# Fitting an antibody to ribosomal protein uS17

The target is uS17, a protein of the small subunit of the bacterial ribosome. The site is a stretch of beta strands and neighboring loops, rich in threonines and other polar side chains. The binder is an antibody Fv, made of the variable domains of a heavy chain (HC) and a light chain (LC).

Target sequence: MRTKTGTITSNKMQKTIVISVQTYKRHPKYKKRYMVSKKFYAHSDDPTKFNIGDTITISETKPISKLKHWKVVT

Starting binder: VH: QVQLVQSGAEVKKPGSSVKVSCKASGYTFTVYVIHWVRQAPGQGLEWIGVIVTFDGETAYNQKFKGRATITADKSTSTAYMELSSLRSEDTAVYYCARTTRDEYNPIPAMGVWGQGTLVTVSS VL: QIQLTQSPSSLSASVGDRVTITCSASSSVDYIYWYQQKPGKAPKAWIYKTSNLMSGVPSRFSGSGSGTDYTLTISSLQPEDFATYYCQQNYSNTRTFGGGTKVEIK

Predicted structure:
């Protein structure tokens, strides 16, 4: 089961929170690591329990919708 | 090196507005959220609100709803907090603060602070 | 809107003493955060998610608690621990701070 930990950026969607997960990539020319951010959409029965700017862990699940392959881990 | 540098001290009259800036450097501005916190002389800390710098989403302490406006300018890596209808009770040091991280994961605590901006409201 | 009550509001203790600061929430929260502030300085994040020490925080500090009742403990007070400590919650769509506990070294 894959998990990701990131920062909550939105709790306004129905049954969904949006998180930003930072990952490291290596610059092809300079070979130095740099951070990039990616959005993930996770299922939550009550998104209003989660605050913008908080840290949360999500786990991979069967697709609930086109973008929603993750659920909140409590 | 990660820094948040705030605009200088201000003296304001009651009923006016103040806009405090918070210039970020040493990191990718859109990766972290920015909080605003104030502290009146001899008093405790009071959270004003937060902005997601990536998309401009905000949340506010209800006490400041309608008076506080938090914005961010990605092109200059600068966050702003504007407080309107100032009263003497708004005299405080205003801080911006960023969340932090360890090598791999964000830490939701306010770990990087600006130097503070004293705003004095007097007649 | 959750209120946090810190106790005591101030205390005076000797080097080497065990010091405990409490933070009580008006309703249940998931986590408490702690900040240290020295006079004239911005606060420093100290403990996150109840019990996790920020990098550089001495191991004499610990945090614990659940529900409505949380504590910060200093196992053996040192002179550099003179500061005001604030608890903070970020549950229910806002953040609130406790009123602070001023720790003075005797």
């Amino acid at each position: 089961m894959r998990t990701k930990t990131g920062t909550i950026t939105s709790n306004k969607m129905q049954k969904t929170i949006v998180i930003s997960v930072q990952t490291y990539k290596r610059h092809p020319k300079y070979k130095k690591r740099y951070m990039v951010s990616k959005k993930f959409y996770a299922h939550s029965d009550d998104p209003t329990k989660f605050n913008i700017g908080d840290t949360i862990t999500i786990s991979e699940t069967k697709p609930i919708s086109k973008l929603k392959h993750w659920k909140v881990v409590t | 090196q990660v820094q948040l540098v705030q605009s200088g001290a201000e003296v304001k009259k009651p009923g006016s507005s103040v806009k405090v800036s918070c210039k970020a450097s040493g990191y990718t501005f859109t990766v972290y959220v920015i909080h605003w916190v104030r502290q009146a002389p001899g008093q405790g800390l009071e959270w004003i609100g937060v902005i997601v710098t990536f998309d401009g989403e905000t949340a506010y302490n209800q006490k400041f709803k309608g008076r506080a406006t938090i914005t961010a300018d990605k092109s200059t890596s600068t966050a702003y907090m504007e407080l309107s209808s100032l009263r003497s009770e708004d005299t405080a040091v205003y801080y911006c603060a960023r969340t932090t991280r360890d090598e791999y994961n964000p830490i939701p605590a306010m770990g990087v602070w600006g130097q503070g901006t004293l705003v004095t409201v007097s007649s | 809107q959750i209120q946090l009550t810190q106790s005591p509001s101030s205390l005076s203790a000797s080097v080497g003493d065990r010091v405990t600061i409490t933070c009580s929430a008006s309703s249940s929260v998931d986590y408490i955060y702690w900040y240290q502030q020295k006079p004239g300085k911005a606060p420093k994040a100290w403990i996150y998610k109840t019990s996790n020490l920020m990098s550089g925080v001495p191991s004499r500090f610990s945090g614990s608690g659940s529900g409505t009742d949380y504590t910060l403990t200093i196992s053996s007070l040192q002179p550099e621990d003179f500061a005001t400590y604030y608890c903070q919650q970020n549950y229910s769509n806002t953040r609130t701070f406790g009123g602070g506990t001023k720790v003075e070294i005797k």

Every structure and effect on binding here is a computed prediction, not a measurement. Each candidate is compared with the working design, the best so far. Binder residues carry HC or LC, target residues have no chain label, and numbering runs sequentially along each chain instead of following an antibody scheme.

## The light chain and the third heavy-chain loop

The first candidate changes K to R at LC position 49, where the lysine only grazes the target's T55. When this mutation enters the working design, predicted binding is essentially unchanged. Arginine keeps both the positive charge and the marginal contact, so it probably offers nothing new. The lysine stays.

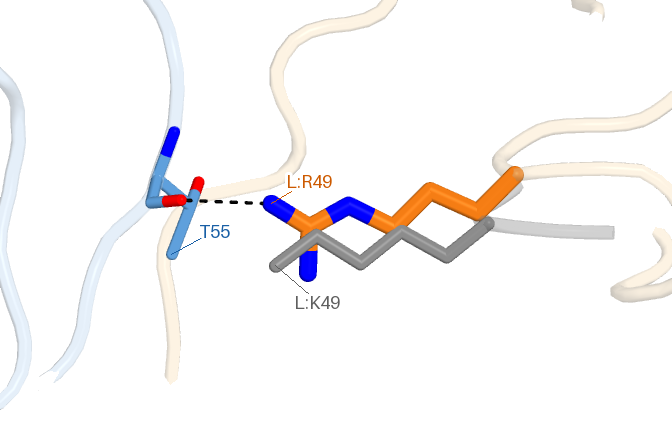
K to R at LC position 49 beside T55, with the old side chain gray, the new one orange and the target blue. Here and below, any dashes link polar atoms that lie close in one sampled model; the discussion ignores those that don't recur across predictions.

Next comes S to Q at LC position 92, a serine in faint contact with N51. The mutation has no appreciable effect on predicted binding and is set aside. Glutamine hydrogen bonds to N51 through its backbone, which needs no help from a longer side chain.

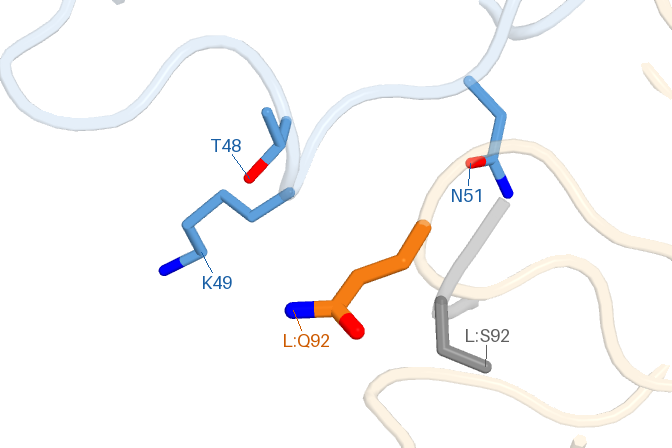
S to Q at LC position 92, with target residues T48, K49 and N51.

HC R101 hydrogen bonds to Q22, and this candidate tries R to V at position 101. The mutant looks like a step backward in the prediction, and it has no reliable placement on the target. Valine is short and nonpolar, so the loss of arginine's reach and hydrogen bonding is a plausible cause. The arginine remains.

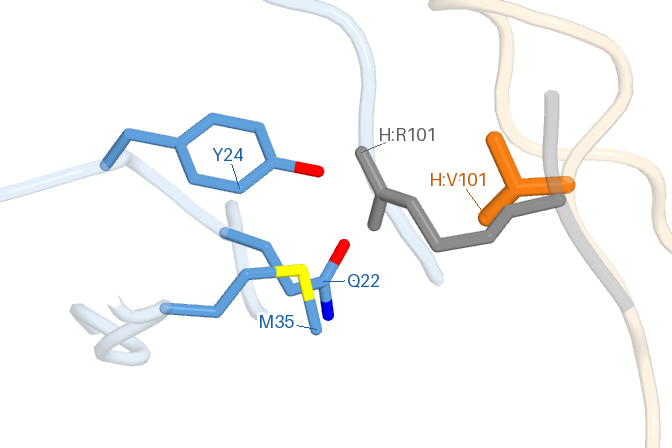
R to V at HC position 101, laid onto the earlier design's pose near Q22, Y24 and M35.

HC I107 just brushes T55. With I to Q at position 107, modelled binding stays about level, and the working design is unchanged. Glutamine is just as loosely engaged, which suggests that this side chain contributes little. Elsewhere HC F54 picks up a contact with S37, to no evident benefit.

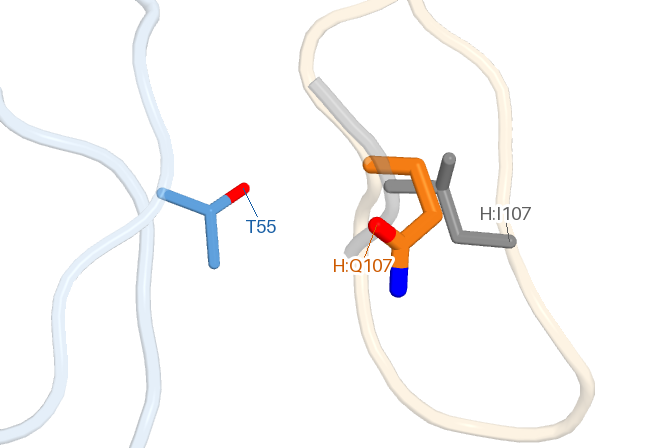
I to Q at HC position 107, next to target residue T55.

## Around K12, I52 and D54

One candidate combines E to R at HC position 57, N to G at HC position 105 and K to R at LC position 49. The glutamate forms a salt bridge with K12, the asparagine rests against T5, and the lysine skims T55. Together the mutations weaken predicted binding and leave the pose uncertain, so none is kept. Facing K12 with another positive charge could be costly, as could a glycine that loosens the loop, but the effects cannot be separated.

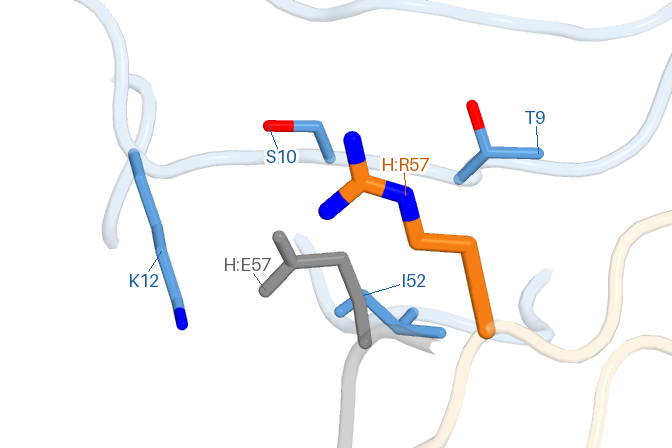
E to R at HC position 57, with target residues T9, S10, K12 and I52.

LC R95 makes a salt bridge with D54 and a hydrogen bond to the backbone of I52. The mutant with R to F at position 95 looks like a large step backward for predicted binding, with no dependable docking arrangement. Phenylalanine can make neither interaction, and it may leave the charge on D54 facing a greasy ring.

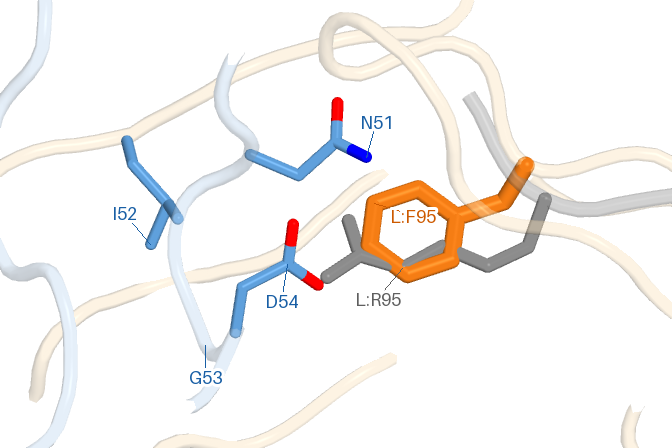
R to F at LC position 95, with target residues N51 through D54.

R to S at LC position 95 replaces the same partner of I52 and D54 with something small and polar. Computed binding again falls sharply, and the pose is unresolved. Since both a ring and a small hydroxyl fare badly, the site probably needs arginine's combination of length and positive charge. LC R95 stays.

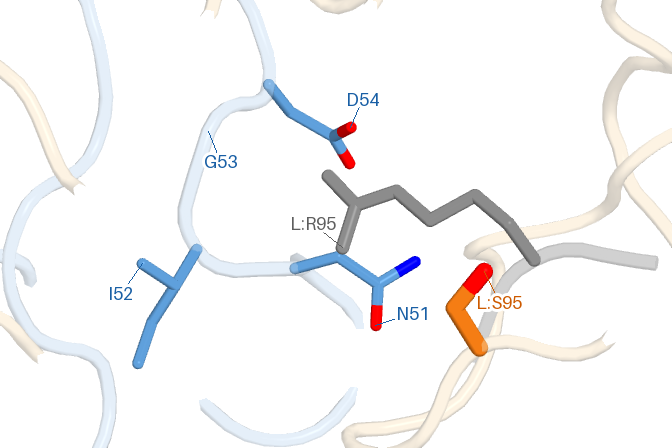
R to S at LC position 95, with target residues N51 through D54.

HC V52 nestles against T9 and I52. Changing V to F at position 52 greatly weakens predicted binding, so the valine is retained. No trustworthy complex emerges, but a likely explanation is that the ring cannot fit where the compact valine sits.

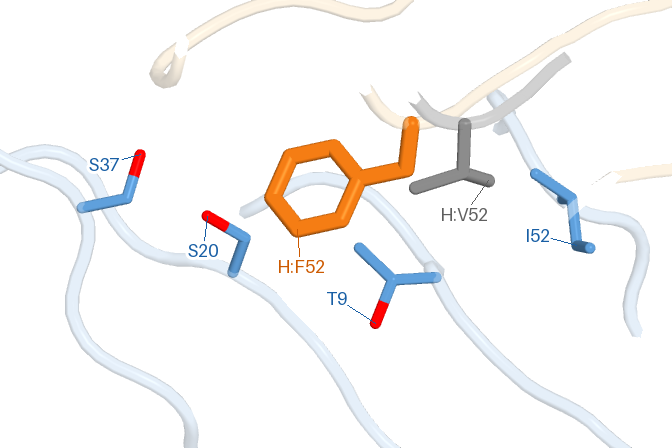
V to F at HC position 52, with target residues T9, S20, S37 and I52.

## The strands carrying T55 and T7

HC P108 lies against D54 and T55, and the next mutation is P to N at position 108. This mutant looks like an improvement in predicted binding and becomes the working design. Asparagine keeps both contacts and adds a hydrogen bond to the backbone of T55, which may explain the gain.

The interface also shifts elsewhere. HC V52 now touches T7, the backbone of HC T30 hydrogen bonds to Q22, HC F54 trades K39 for Q22, and HC V31 loses its contact with Q22. These changes could contribute too.

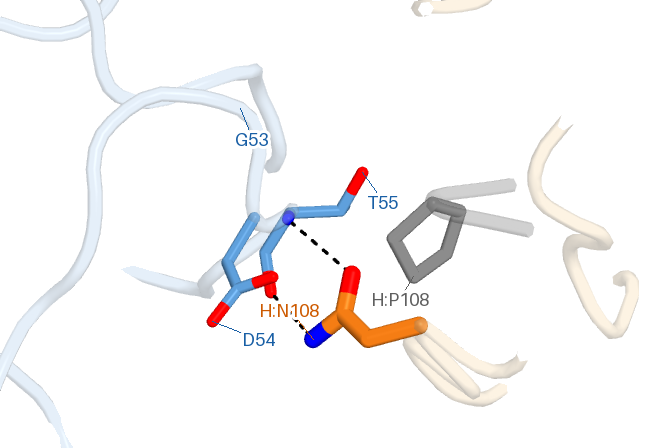
P to N at HC position 108, with target residues G53, D54 and T55.

The following candidate joins V to H at HC position 33, N to D at HC position 108 and N to S at LC position 93. HC V33 sits on G53, HC N108 meets D54 and T55, and LC N93 hydrogen bonds with N11, N51 and I52. With all three mutations introduced, expected binding is far weaker and the binder cannot be placed with confidence. Histidine may crowd G53, aspartate may repel D54, and serine may fall short of N11. The blame cannot be assigned, and the whole set is dropped.

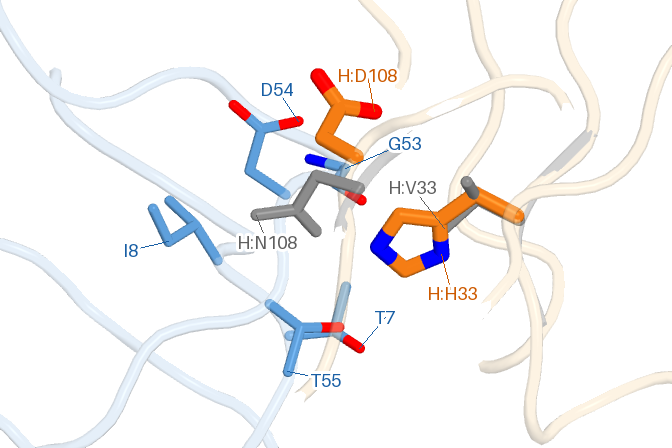
V to H at HC position 33 and N to D at HC position 108, laid onto the earlier design's pose near T7, G53, D54 and T55.

Back at HC V52, now resting on T7, the mutation is V to K at position 52. It severely weakens modelled binding and yields no convincing pose, so valine stays. Lysine and phenylalanine differ in chemistry but are both larger than valine, which points to limited room here.

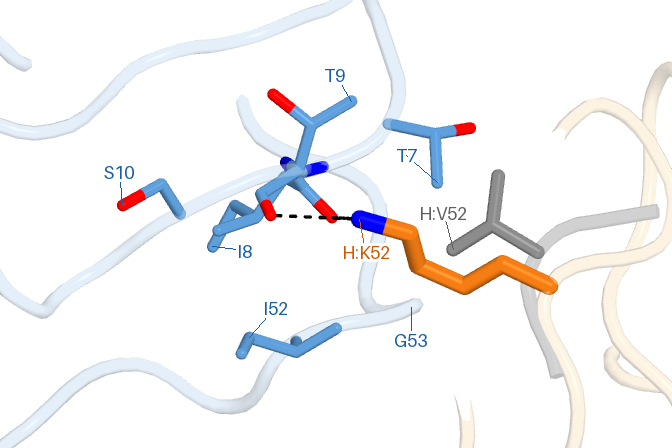
V to K at HC position 52, with target residues T7 through S10, I52 and G53.

## The N51 loop and the surface near T9

In the working design, LC S92 uses its backbone to hydrogen bond with N51 and with the backbone of T48. The mutant with S to Y at position 92 looks like a wash in the prediction and is not adopted. Tyrosine only brushes those residues, and LC Y91 loses its backbone hydrogen bond to N51. These bonds apparently matter little.

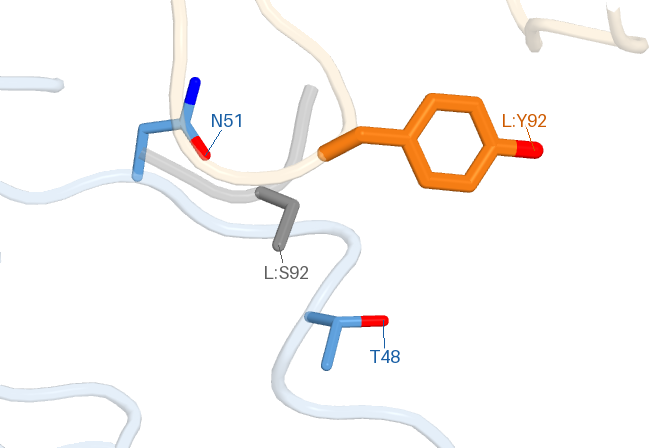
S to Y at LC position 92, beside target residues T48 and N51.

HC E57, which began paired with K12, now leans on T9. When E to T at position 57 is introduced, predicted binding improves, and the mutation is carried forward. Threonine also rests on T9, so the contacts alone do not explain the gain. Perhaps a short, neutral side chain is easier to shield from water than a glutamate without its salt bridge.

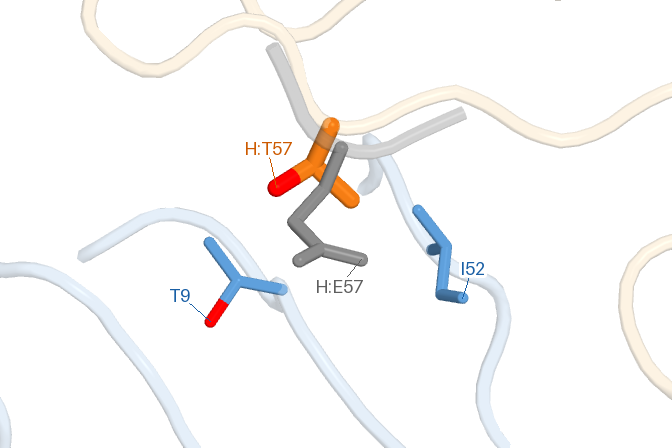
E to T at HC position 57, beside target residues T9 and I52.

LC Y91 lies against the target's K49. Changing Y to W at position 91 makes no real difference to computed binding, and tyrosine is kept. Tryptophan gives up that contact while its backbone hydrogen bonds to N51, possibly an even trade.

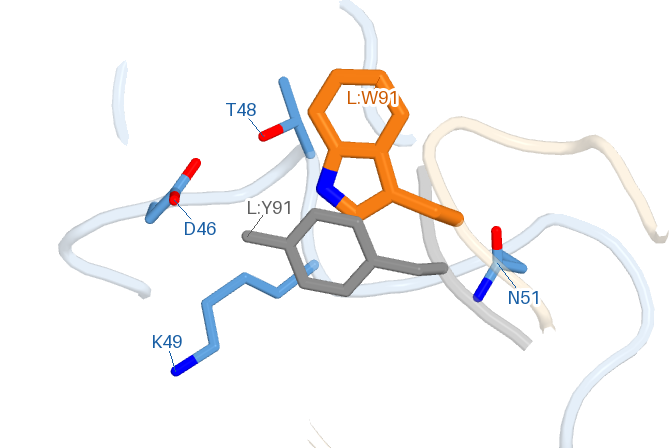
Y to W at LC position 91, with target residues D46, T48, K49 and N51.

S to P at LC position 92 again replaces the serine whose backbone bonds to T48 and N51. In the prediction, this mutant looks no better or worse, and serine stays. Proline, which has no backbone NH to donate, makes only glancing contact with both, and LC N93 stops pressing against I52. With glutamine, tyrosine and proline all tolerated, this position seems undemanding.

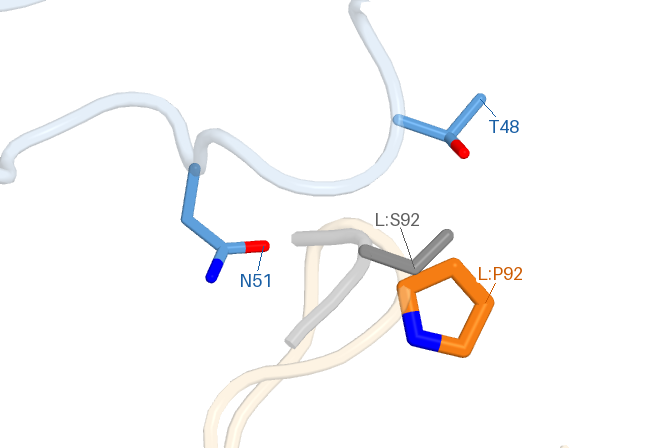
S to P at LC position 92, beside target residues T48 and N51.

## Across Q22, N51 and T55

Another candidate combines F to V at HC position 54, N to T at LC position 90 and Y to D at LC position 91. Beforehand, the phenylalanine covers S20 and Q22, the asparagine's backbone hydrogen bonds to N51, and the tyrosine touches the target's K49. With these mutations in place, predicted binding improves, and all three join the working design.

HC V54 still meets Q22, LC T90 sits against N51, and LC D91 barely reaches N51. LC S92 loses its backbone bond with T48. Nothing in these contacts clearly accounts for the gain. Shedding two bulky rings may let the surfaces settle together, but no single mutation can take the credit.

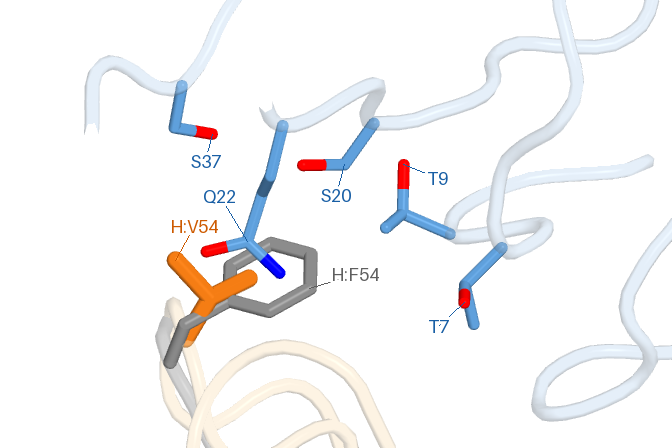
F to V at HC position 54, with target residues T7, T9, S20, Q22 and S37.

HC N108 contacts D54 and T55 and hydrogen bonds to the T55 backbone. Changing N to L at position 108 weakens predicted binding, so asparagine remains. Leucine is similar in size and touches the same residues, but the hydrogen bond is gone. That supports the idea that this bond gives asparagine its edge over both leucine and proline.

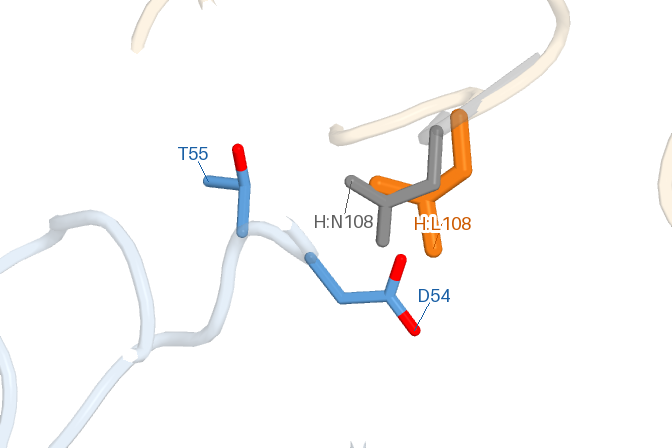
N to L at HC position 108, beside target residues D54 and T55.

## The whole interface

The best design overall carries F to V at HC position 54, E to T at HC position 57, P to N at HC position 108, N to T at LC position 90 and Y to D at LC position 91. Its predicted binding is far better than that of the start, and its interface is modelled with confidence.

Final binder: VH: QVQLVQSGAEVKKPGSSVKVSCKASGYTFTVYVIHWVRQAPGQGLEWIGVIVTVDGTTAYNQKFKGRATITADKSTSTAYMELSSLRSEDTAVYYCARTTRDEYNPINAMGVWGQGTLVTVSS VL: QIQLTQSPSSLSASVGDRVTITCSASSSVDYIYWYQQKPGKAPKAWIYKTSNLMSGVPSRFSGSGSGTDYTLTISSLQPEDFATYYCQQTDSNTRTFGGGTKVEIK

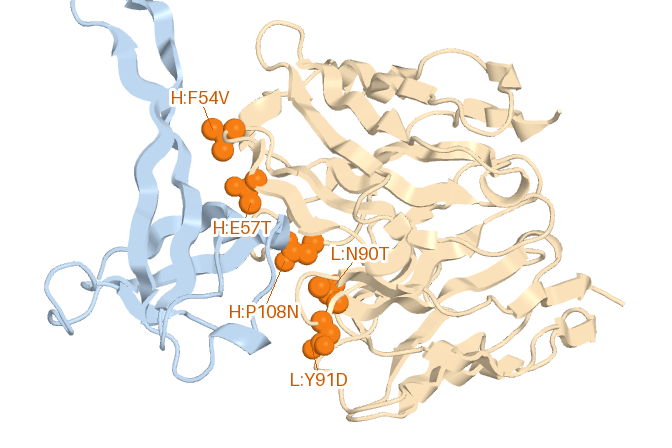
The final complex, with the target pale blue, the binder pale orange and side chains that differ from the start as orange spheres.

The predictions favor a binder that grips the target from N51 to T55 with well-placed polar groups. The clearest preferences are arginine at LC position 95, pairing with D54 and the I52 backbone, and asparagine at HC position 108, bonding to the T55 backbone. LC N93 and HC V33 support the same patch, though neither is tested alone. At HC position 101, which ends up against T55, the long arginine is preferred to valine.

Along the neighboring strands, the predictions favor compact side chains: valine at HC position 52 against T7 and threonine at HC position 57 against T9. Valine at HC position 54 fits that pattern beside Q22, although its evidence comes only from a combination. The swaps tried at LC positions 49 and 92 and HC position 107 change little.

For predicted binding, the things to avoid are a large side chain at HC position 52, a residue at HC position 108 that cannot make the hydrogen bond, and the loss of the long, positively charged partner for D54.